Nanobody replacements against an SMI1/KNR4 family protein

The target, an SMI1/KNR4 family protein from Gammaproteobacteria: MNFTHIEEYFLNKLPKAYREFMLEVGGGHFGDVFLYGVEDLIERNECYETKEYAPGWIAIGDDGGGRAIIISFSDDDPQVFIVDHGVMEPDEAEQVFDCFTSWKASYFSL

The starting nanobody, numbered sequentially rather than by an antibody scheme: QVQLVESGGGLVQAEGSLRLSCLVSGDIFGLNLLGWYRQAPGKQREFVARIIGDSRIRYADSVRGRFTISKDNSKKTLYLQMGSLQPEDTAVYYCRLLDFGDYWGQGTQVTVSS

A model of the two together, with the target as the first chain:
Amino acid sequence: MNFTHIEEYFLNKLPKAYREFMLEVGGGHFGDVFLYGVEDLIERNECYETKEYAPGWIAIGDDGGGRAIIISFSDDDPQVFIVDHGVMEPDEAEQVFDCFTSWKASYFSL
Amino acid sequence: QVQLVESGGGLVQAEGSLRLSCLVSGDIFGLNLLGWYRQAPGKQREFVARIIGDSRIRYADSVRGRFTISKDNSKKTLYLQMGSLQPEDTAVYYCRLLDFGDYWGQGTQVTVSS
């Protein structure tokens, strides 16, 4: 699994905890959350215009109810947020977990 | 199970109009990212238009000003109004739902004669 093209697109390194999860498991449906596969990350973030509305962040999935799940590139085990697709601004996002590994341990609960 | 079914394709003369529909059915909770794509013979599938949420709309440069995307949430239907059609618009047109998954229709043929 190669993350280079994603990191070049965002000009950032993927958070370590997220990268490790994607290497071990990958995307898919986890309860009420759909996490994007590595091969779809660029296209999904192009669709949401993440680089324009949330620079320094990446959308990694959605809840099917009109909200994207976003994490910041600034931390190896980042806080997990949800935000309305139509907004995509981190200042409007709701924090749902203190870090990605805790969210994973909860089986990606919201 | 999610299913997308396109309709409204056909043969039309250049400068004509067509309206495509895409009915979304099954176990869906949202219509928050919908789009149209097309594939001409011997070419890669390309983006045409998308609607994000209820109001954010984007078009490929090649169709801007001629095509209009819209949806009706109550009918679970995505539309593409195509005007000023040209022979280069000839393609199979696909609808796509990118909400809680990634779902494609089987496509509808649009053929524009000169």

All structures and effects described here were computed from models, and none was measured.

Mutant 1. The predicted affinity of Phe100Tyr came out about even with the starting design, which remained the baseline. In the binder's CDR3, Phe100 lay against target His29, Asp32, Val33 and Phe34, with backbone hydrogen bonds to His29 and Asp62. Tyrosine kept these and hydrogen-bonded to the backbone of target Gly31, but lost packing on Asp63 and Gly64. Either ring seemed to suit the site.

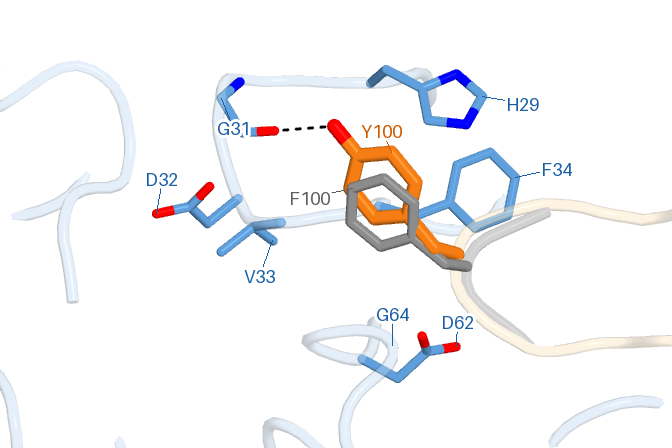
Phe100Tyr near target His29, Gly31, Val33 and Phe34, with the old side chain gray, the new one orange and target residues blue. Only one of the repeated predictions is pictured each time, with dashes for its possible hydrogen bonds; some don't hold up in repeat predictions, and the text doesn't count them.

Mutant 2. With Phe29Lys, the binder was predicted to bind far more strongly than the baseline. This CDR1 phenylalanine had rested on target Gly64. Lysine kept that contact and added a salt bridge to target Asp32, so a flexible, positive side chain probably suited these acidic loops better. This mutant became the baseline.

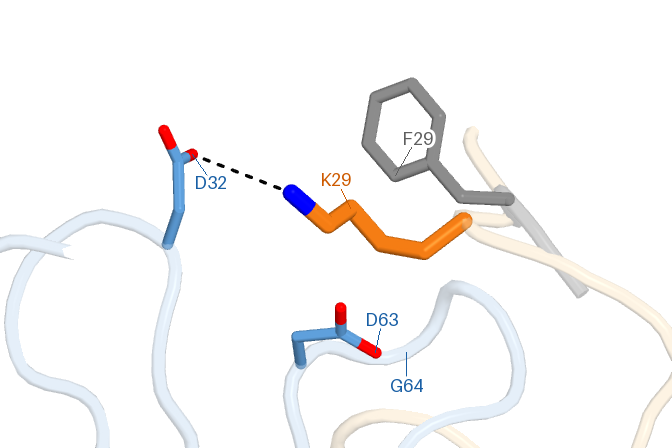
Phe29Lys beside target Asp32, Asp63 and Gly64.

Mutant 3. When Asn32Tyr was modelled, the complex was greatly stabilized, and the replacement was kept. Asn32, in CDR1, had hydrogen-bonded to the backbone of target Gly64 and touched Gly66 and His85. Tyrosine instead lay across Gly65 and Gly66, where the absence of side chains plausibly let it settle close to the backbone. Binder Lys29 also shifted, exchanging its salt bridge for a hydrogen bond to the backbone of target Asp63 and packing on Gly65.

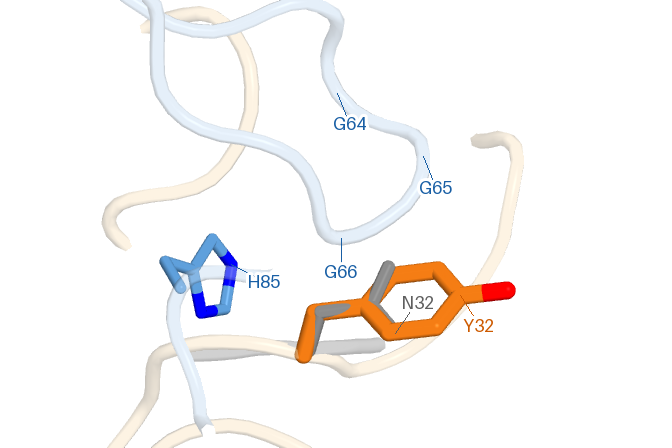
Asn32Tyr with target Gly64, Gly65, Gly66 and His85.

Mutant 4. The Asp102Trp variant was a far weaker predicted binder than the baseline and was dropped. Asp102, in CDR3, had sat near the like charge of target Asp40, so removing it might have seemed helpful. With tryptophan, however, the model could not place the binder reliably, leaving no contacts from which to read a cause.

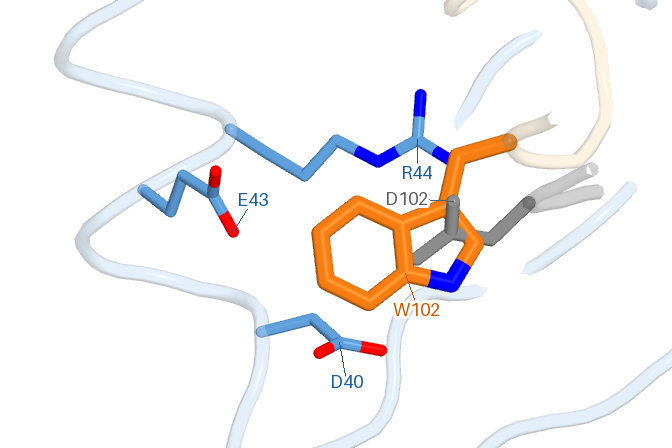
Asp102Trp with target Asp40, Glu43 and Arg44.

Mutant 5. The computed verdict on Leu98Ile was sharply reduced binding, so leucine stayed. Both residues packed on target Arg44 and hydrogen-bonded to it through their CDR3 backbone, and isoleucine also reached Cys47. The contacts did not explain the loss, although branching next to the backbone may have fitted the loop poorly.

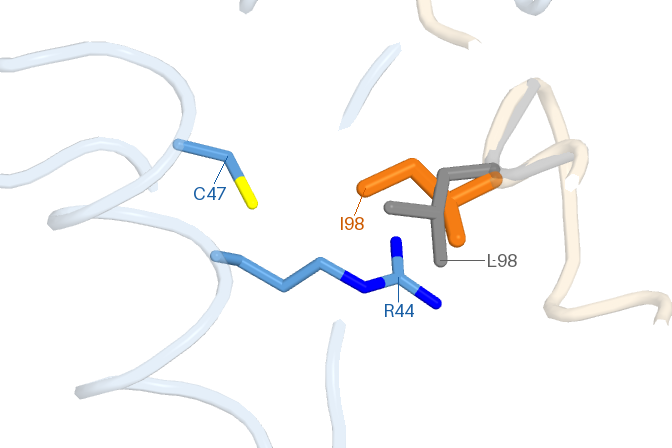
Leu98Ile against target Arg44 and Cys47.

Mutant 6. Gly30Lys was predicted to be strongly unfavorable and was discarded. Gly30, in CDR1, had only grazed target Gly64. Lysine packed on target Gly65, while binder Tyr32 left that residue and contacted Asp84 and His85. A side chain here may have disturbed the way CDR1 lay along the target's glycines.

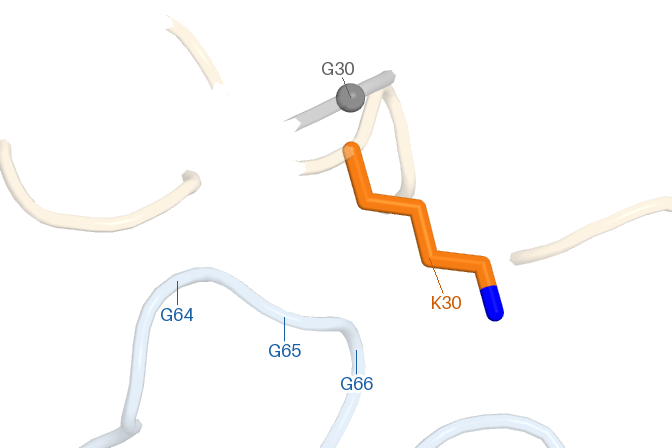
Gly30Lys beside target Gly64, Gly65 and Gly66.

Mutant 7. The modelled affinity of Leu34Ile with Leu98Met came out ahead of the baseline, and both were carried forward. CDR1 position 34 made no lasting target contact with either side chain. Met98 kept leucine's interactions with target Arg44 and extended to Cys47, while binder Asp99 came to rest on target Gly64. Since Ile98 had also reached Cys47, that contact alone was an unlikely explanation. Methionine's flexibility may have helped, but neither replacement was tested separately.

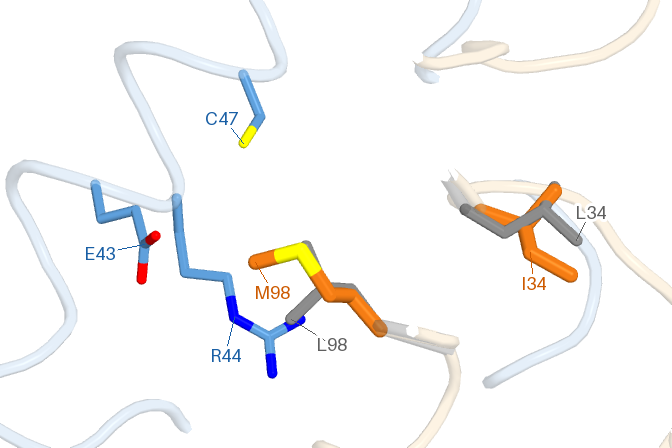
Leu98Met and Leu34Ile with target Glu43, Arg44 and Cys47.

Mutant 8. With Gly53Ser, the binder was expected to bind about as strongly as the baseline, which was retained. This CDR2 glycine had just brushed target His85 and Gly86. Serine hydrogen-bonded to Asp84, His85 and the backbone of Gly86. Such bonds often replace similar ones to water, which could explain the lack of a net gain.

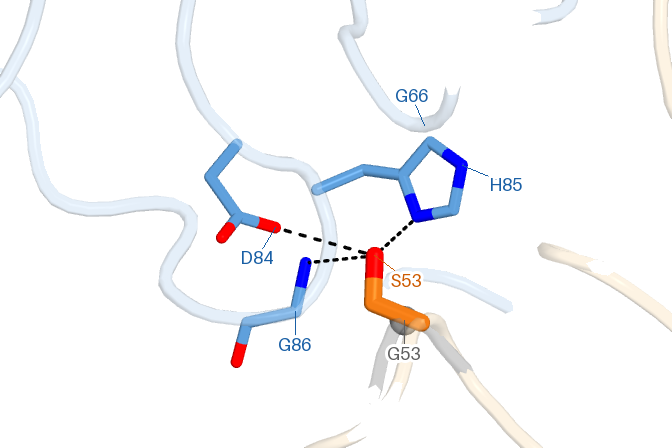
Gly53Ser near target Asp84, His85 and Gly86.

Mutant 9. When Leu33Phe was modelled, the stability of the complex hardly changed, and leucine stayed. Either CDR1 side chain covered Cys47 and Tyr48 on a target helix. With the larger ring, binder Ile52 also met those residues, but binder Arg56 lost its salt bridge to target Glu49. The gains and losses may have cancelled.

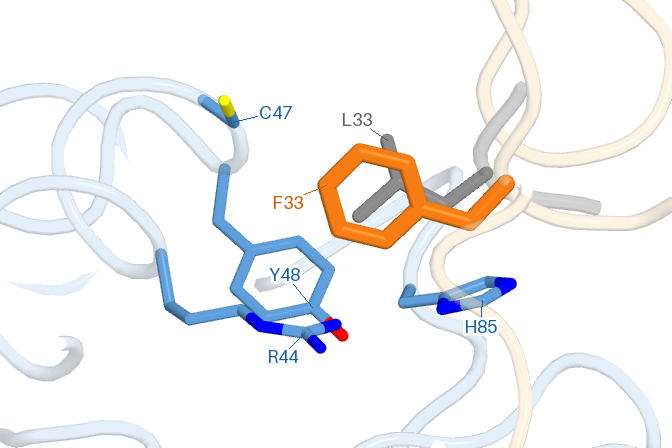
Leu33Phe with target Arg44, Cys47, Tyr48 and His85.

Mutant 10. The variant combining Gly30Gln and Tyr103Arg was predicted to be a much weaker binder and was set aside. Gly30 in CDR1 had lightly touched target Gly64, and Tyr103 in CDR3 had lightly touched His29. Neither new residue held a contact, and binder Lys29 lost its hold on target Asp63, Gly64 and Gly65. Mutant 6 made position 30 a suspect, though the arginine could also have contributed.

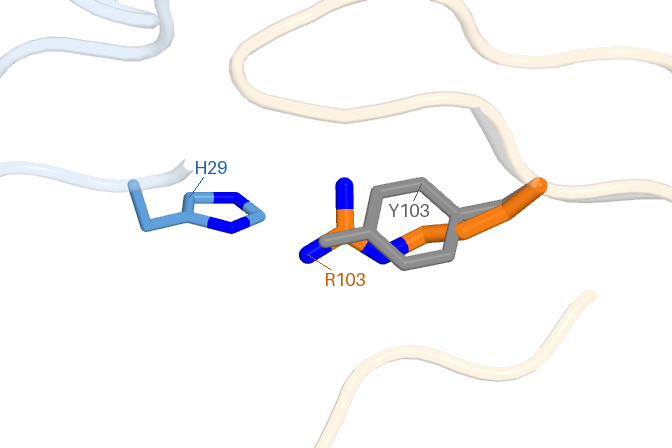
Tyr103Arg near target His29.

Mutant 11. The model's verdict on Tyr32Arg was greatly reduced binding, so tyrosine was kept. Arginine formed a salt bridge with target Asp84 and still touched Gly66, but gave up Gly65. The original asparagine had also missed Gly65, suggesting that covering both glycines mattered more than pairing charges.

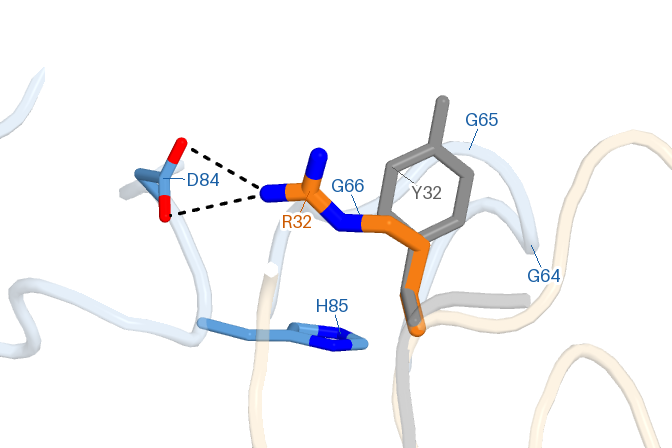
Tyr32Arg with target Gly65, Gly66 and Asp84.

Mutant 12. Ile52Val with Ser55Gly had essentially no predicted effect, and the baseline stood. In CDR2, valine preserved isoleucine's packing on target His85 and also touched Tyr48, while position 55 had no persistent contact before or after. A slightly smaller hydrophobic residue apparently sufficed at position 52.

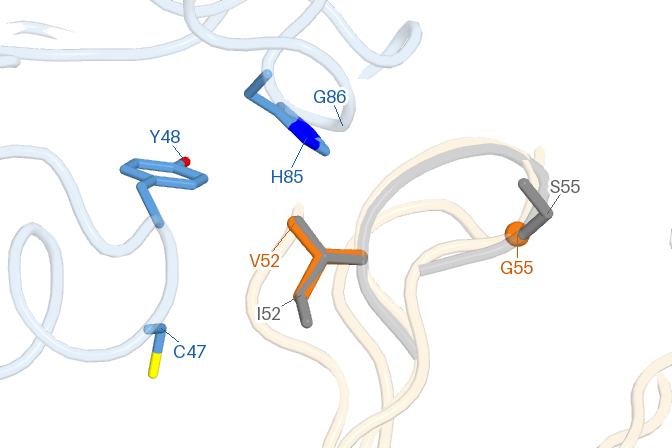
Ile52Val and Ser55Gly near target Tyr48 and His85.

Mutant 13. The computed affinity of Tyr32His with Ile52Val came out level with the baseline, and neither was adopted. Histidine lay on target Gly65 and Gly66 as tyrosine had, and valine again took over the contact with His85. Both smaller residues seemed able to do the same jobs.

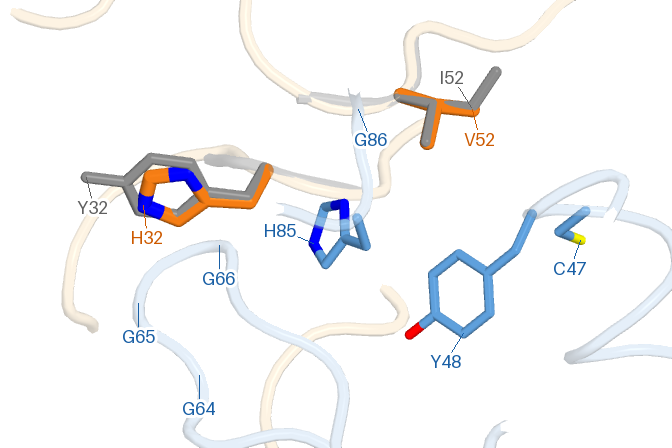
Tyr32His and Ile52Val with target Gly65, Gly66 and His85.

Mutant 14. With Arg50Val, the binder was predicted to bind far more weakly, so arginine stayed. This CDR2 arginine had packed on target Cys47, with which the shorter valine made no stable contact. Binder Arg58 also lost its hydrogen bond to target Tyr53, and new bonds to Glu43 and the backbone of Glu46 did not compensate. Arg50 had no salt bridge, so its reach may have been what counted.

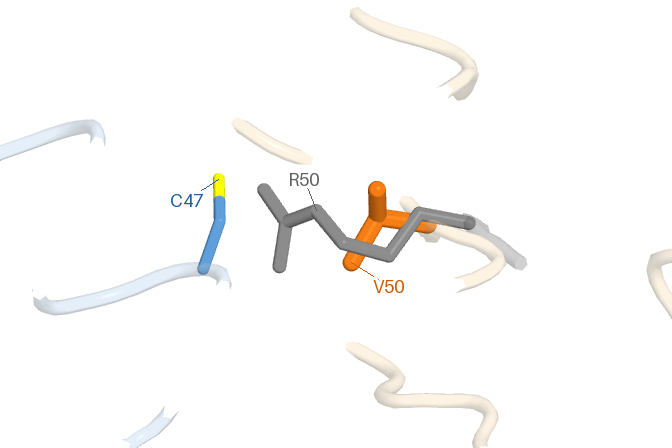
Arg50Val beside target Cys47.

Mutant 15. When Gly30Lys and Phe100Ala were modelled together, the complex was heavily destabilized, and both were dropped. Ala100 kept only the backbone hydrogen bond to target Asp62, losing the ring's contacts with His29, Asp32, Val33 and Phe34. Lys30 found no steady partner, and binder Lys29 came away from target Asp63, Gly64 and Gly65. Losing the ring probably hurt, but Gly30Lys had been damaging alone, so alanine's share was unknown.

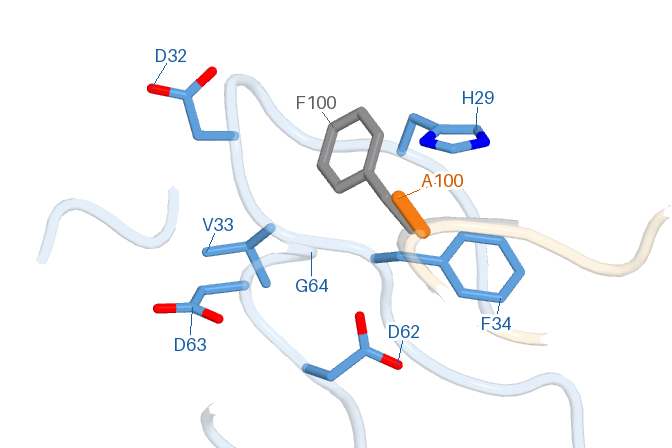
Phe100Ala with target His29, Asp32, Val33, Phe34 and Asp62.

Mutant 16. The variant carrying Arg56Phe and Asp102Glu was a far weaker binder in the prediction and was not kept. Arg56, in CDR2, had formed a salt bridge with target Glu49, hydrogen-bonded to the backbone of Tyr48 and packed on Tyr53. Phenylalanine merely leaned on Glu49. Glu102 gained a salt bridge to target Arg44, which aspartate had only grazed. The lost arginine interactions seemed the likelier cause, although the pair was never separated.

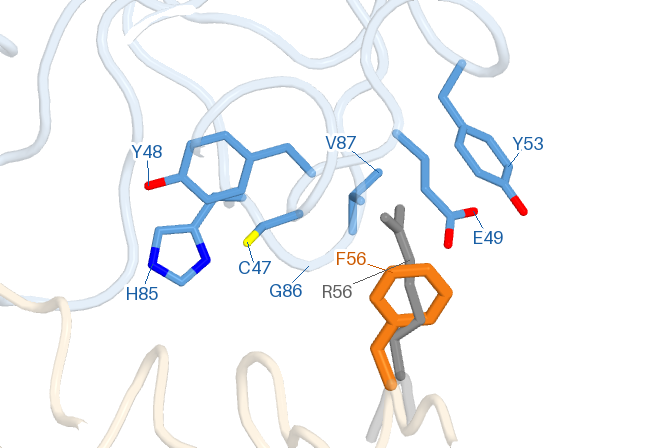
Arg56Phe with target Tyr48, Glu49 and Tyr53.

Mutant 17. The predicted verdict on Tyr103Phe was essentially unchanged binding, and the baseline was retained. Tyrosine's faint contact with target His29 disappeared, and nothing else changed at the interface. The hydroxyl on this CDR3 residue evidently contributed little.

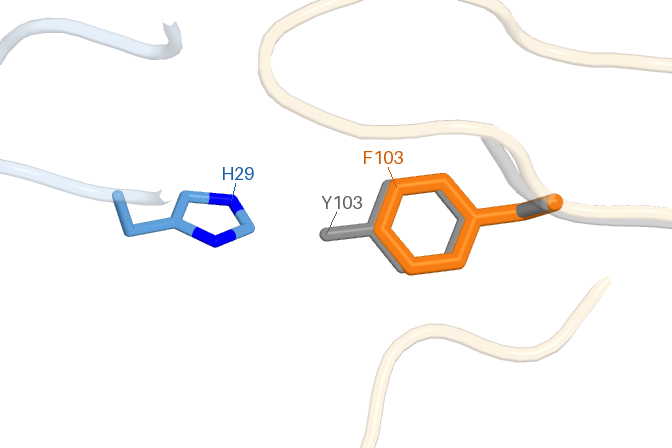
Tyr103Phe near target His29.

Mutant 18. Tyr32Gln made little difference to modelled binding, so tyrosine stayed. Glutamine packed on target Gly65 and Gly66, as tyrosine and histidine had. An aromatic ring therefore seemed optional, provided the side chain could lie across both glycines.

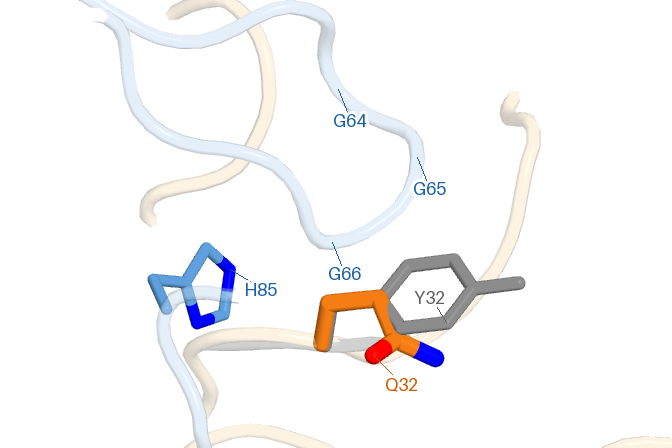
Tyr32Gln beside target Gly64, Gly65 and Gly66.

The best design overall was mutant 7, which carried Phe29Lys, Asn32Tyr, Leu34Ile and Leu98Met. It had a confidently modelled interface and was predicted to bind far better than the starting nanobody.

Its sequence: QVQLVESGGGLVQAEGSLRLSCLVSGDIKGLYLIGWYRQAPGKQREFVARIIGDSRIRYADSVRGRFTISKDNSKKTLYLQMGSLQPEDTAVYYCRLMDFGDYWGQGTQVTVSS

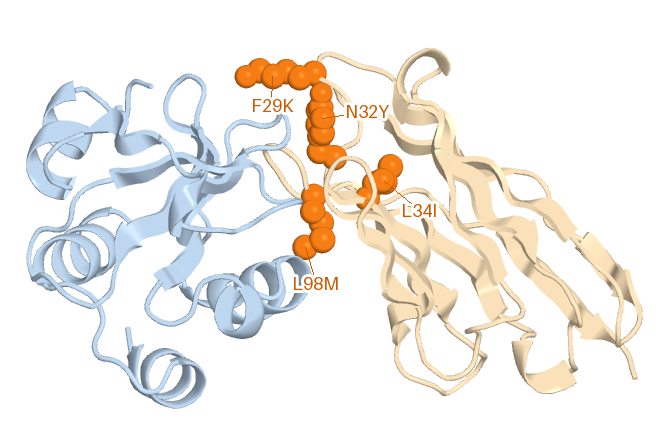
The whole final complex, with the target pale blue, the binder pale orange and side chains that differ from the start as orange spheres.

The predictions favored a close fit between CDR1 and the target loop from Asp63 to Gly66. That meant lysine at binder position 29, glycine at 30, and a neutral residue at 32 that covered target Gly65 and Gly66, whether tyrosine, histidine or glutamine. In CDR3, either phenylalanine or tyrosine at 100 suited target His29, Asp32, Val33 and Phe34.

Along the target helix bearing Arg44, Cys47 and Tyr48, the models favored leucine or phenylalanine at binder position 33, arginine at 50, and methionine at 98 together with isoleucine at 34. Binder Arg56 and Arg58 paired with target Glu49, and Arg96 with Glu43, though none was replaced alone. Isoleucine or valine at 52 served to cover target His85.

The predictions argued against a long side chain at binder position 30, arginine at 32, valine at 50, isoleucine at 98, tryptophan at 102 and, less certainly, losing Arg56 or the ring at 100. They also argued against trading the fit on the target's glycine loop for an extra salt bridge or hydrogen bond.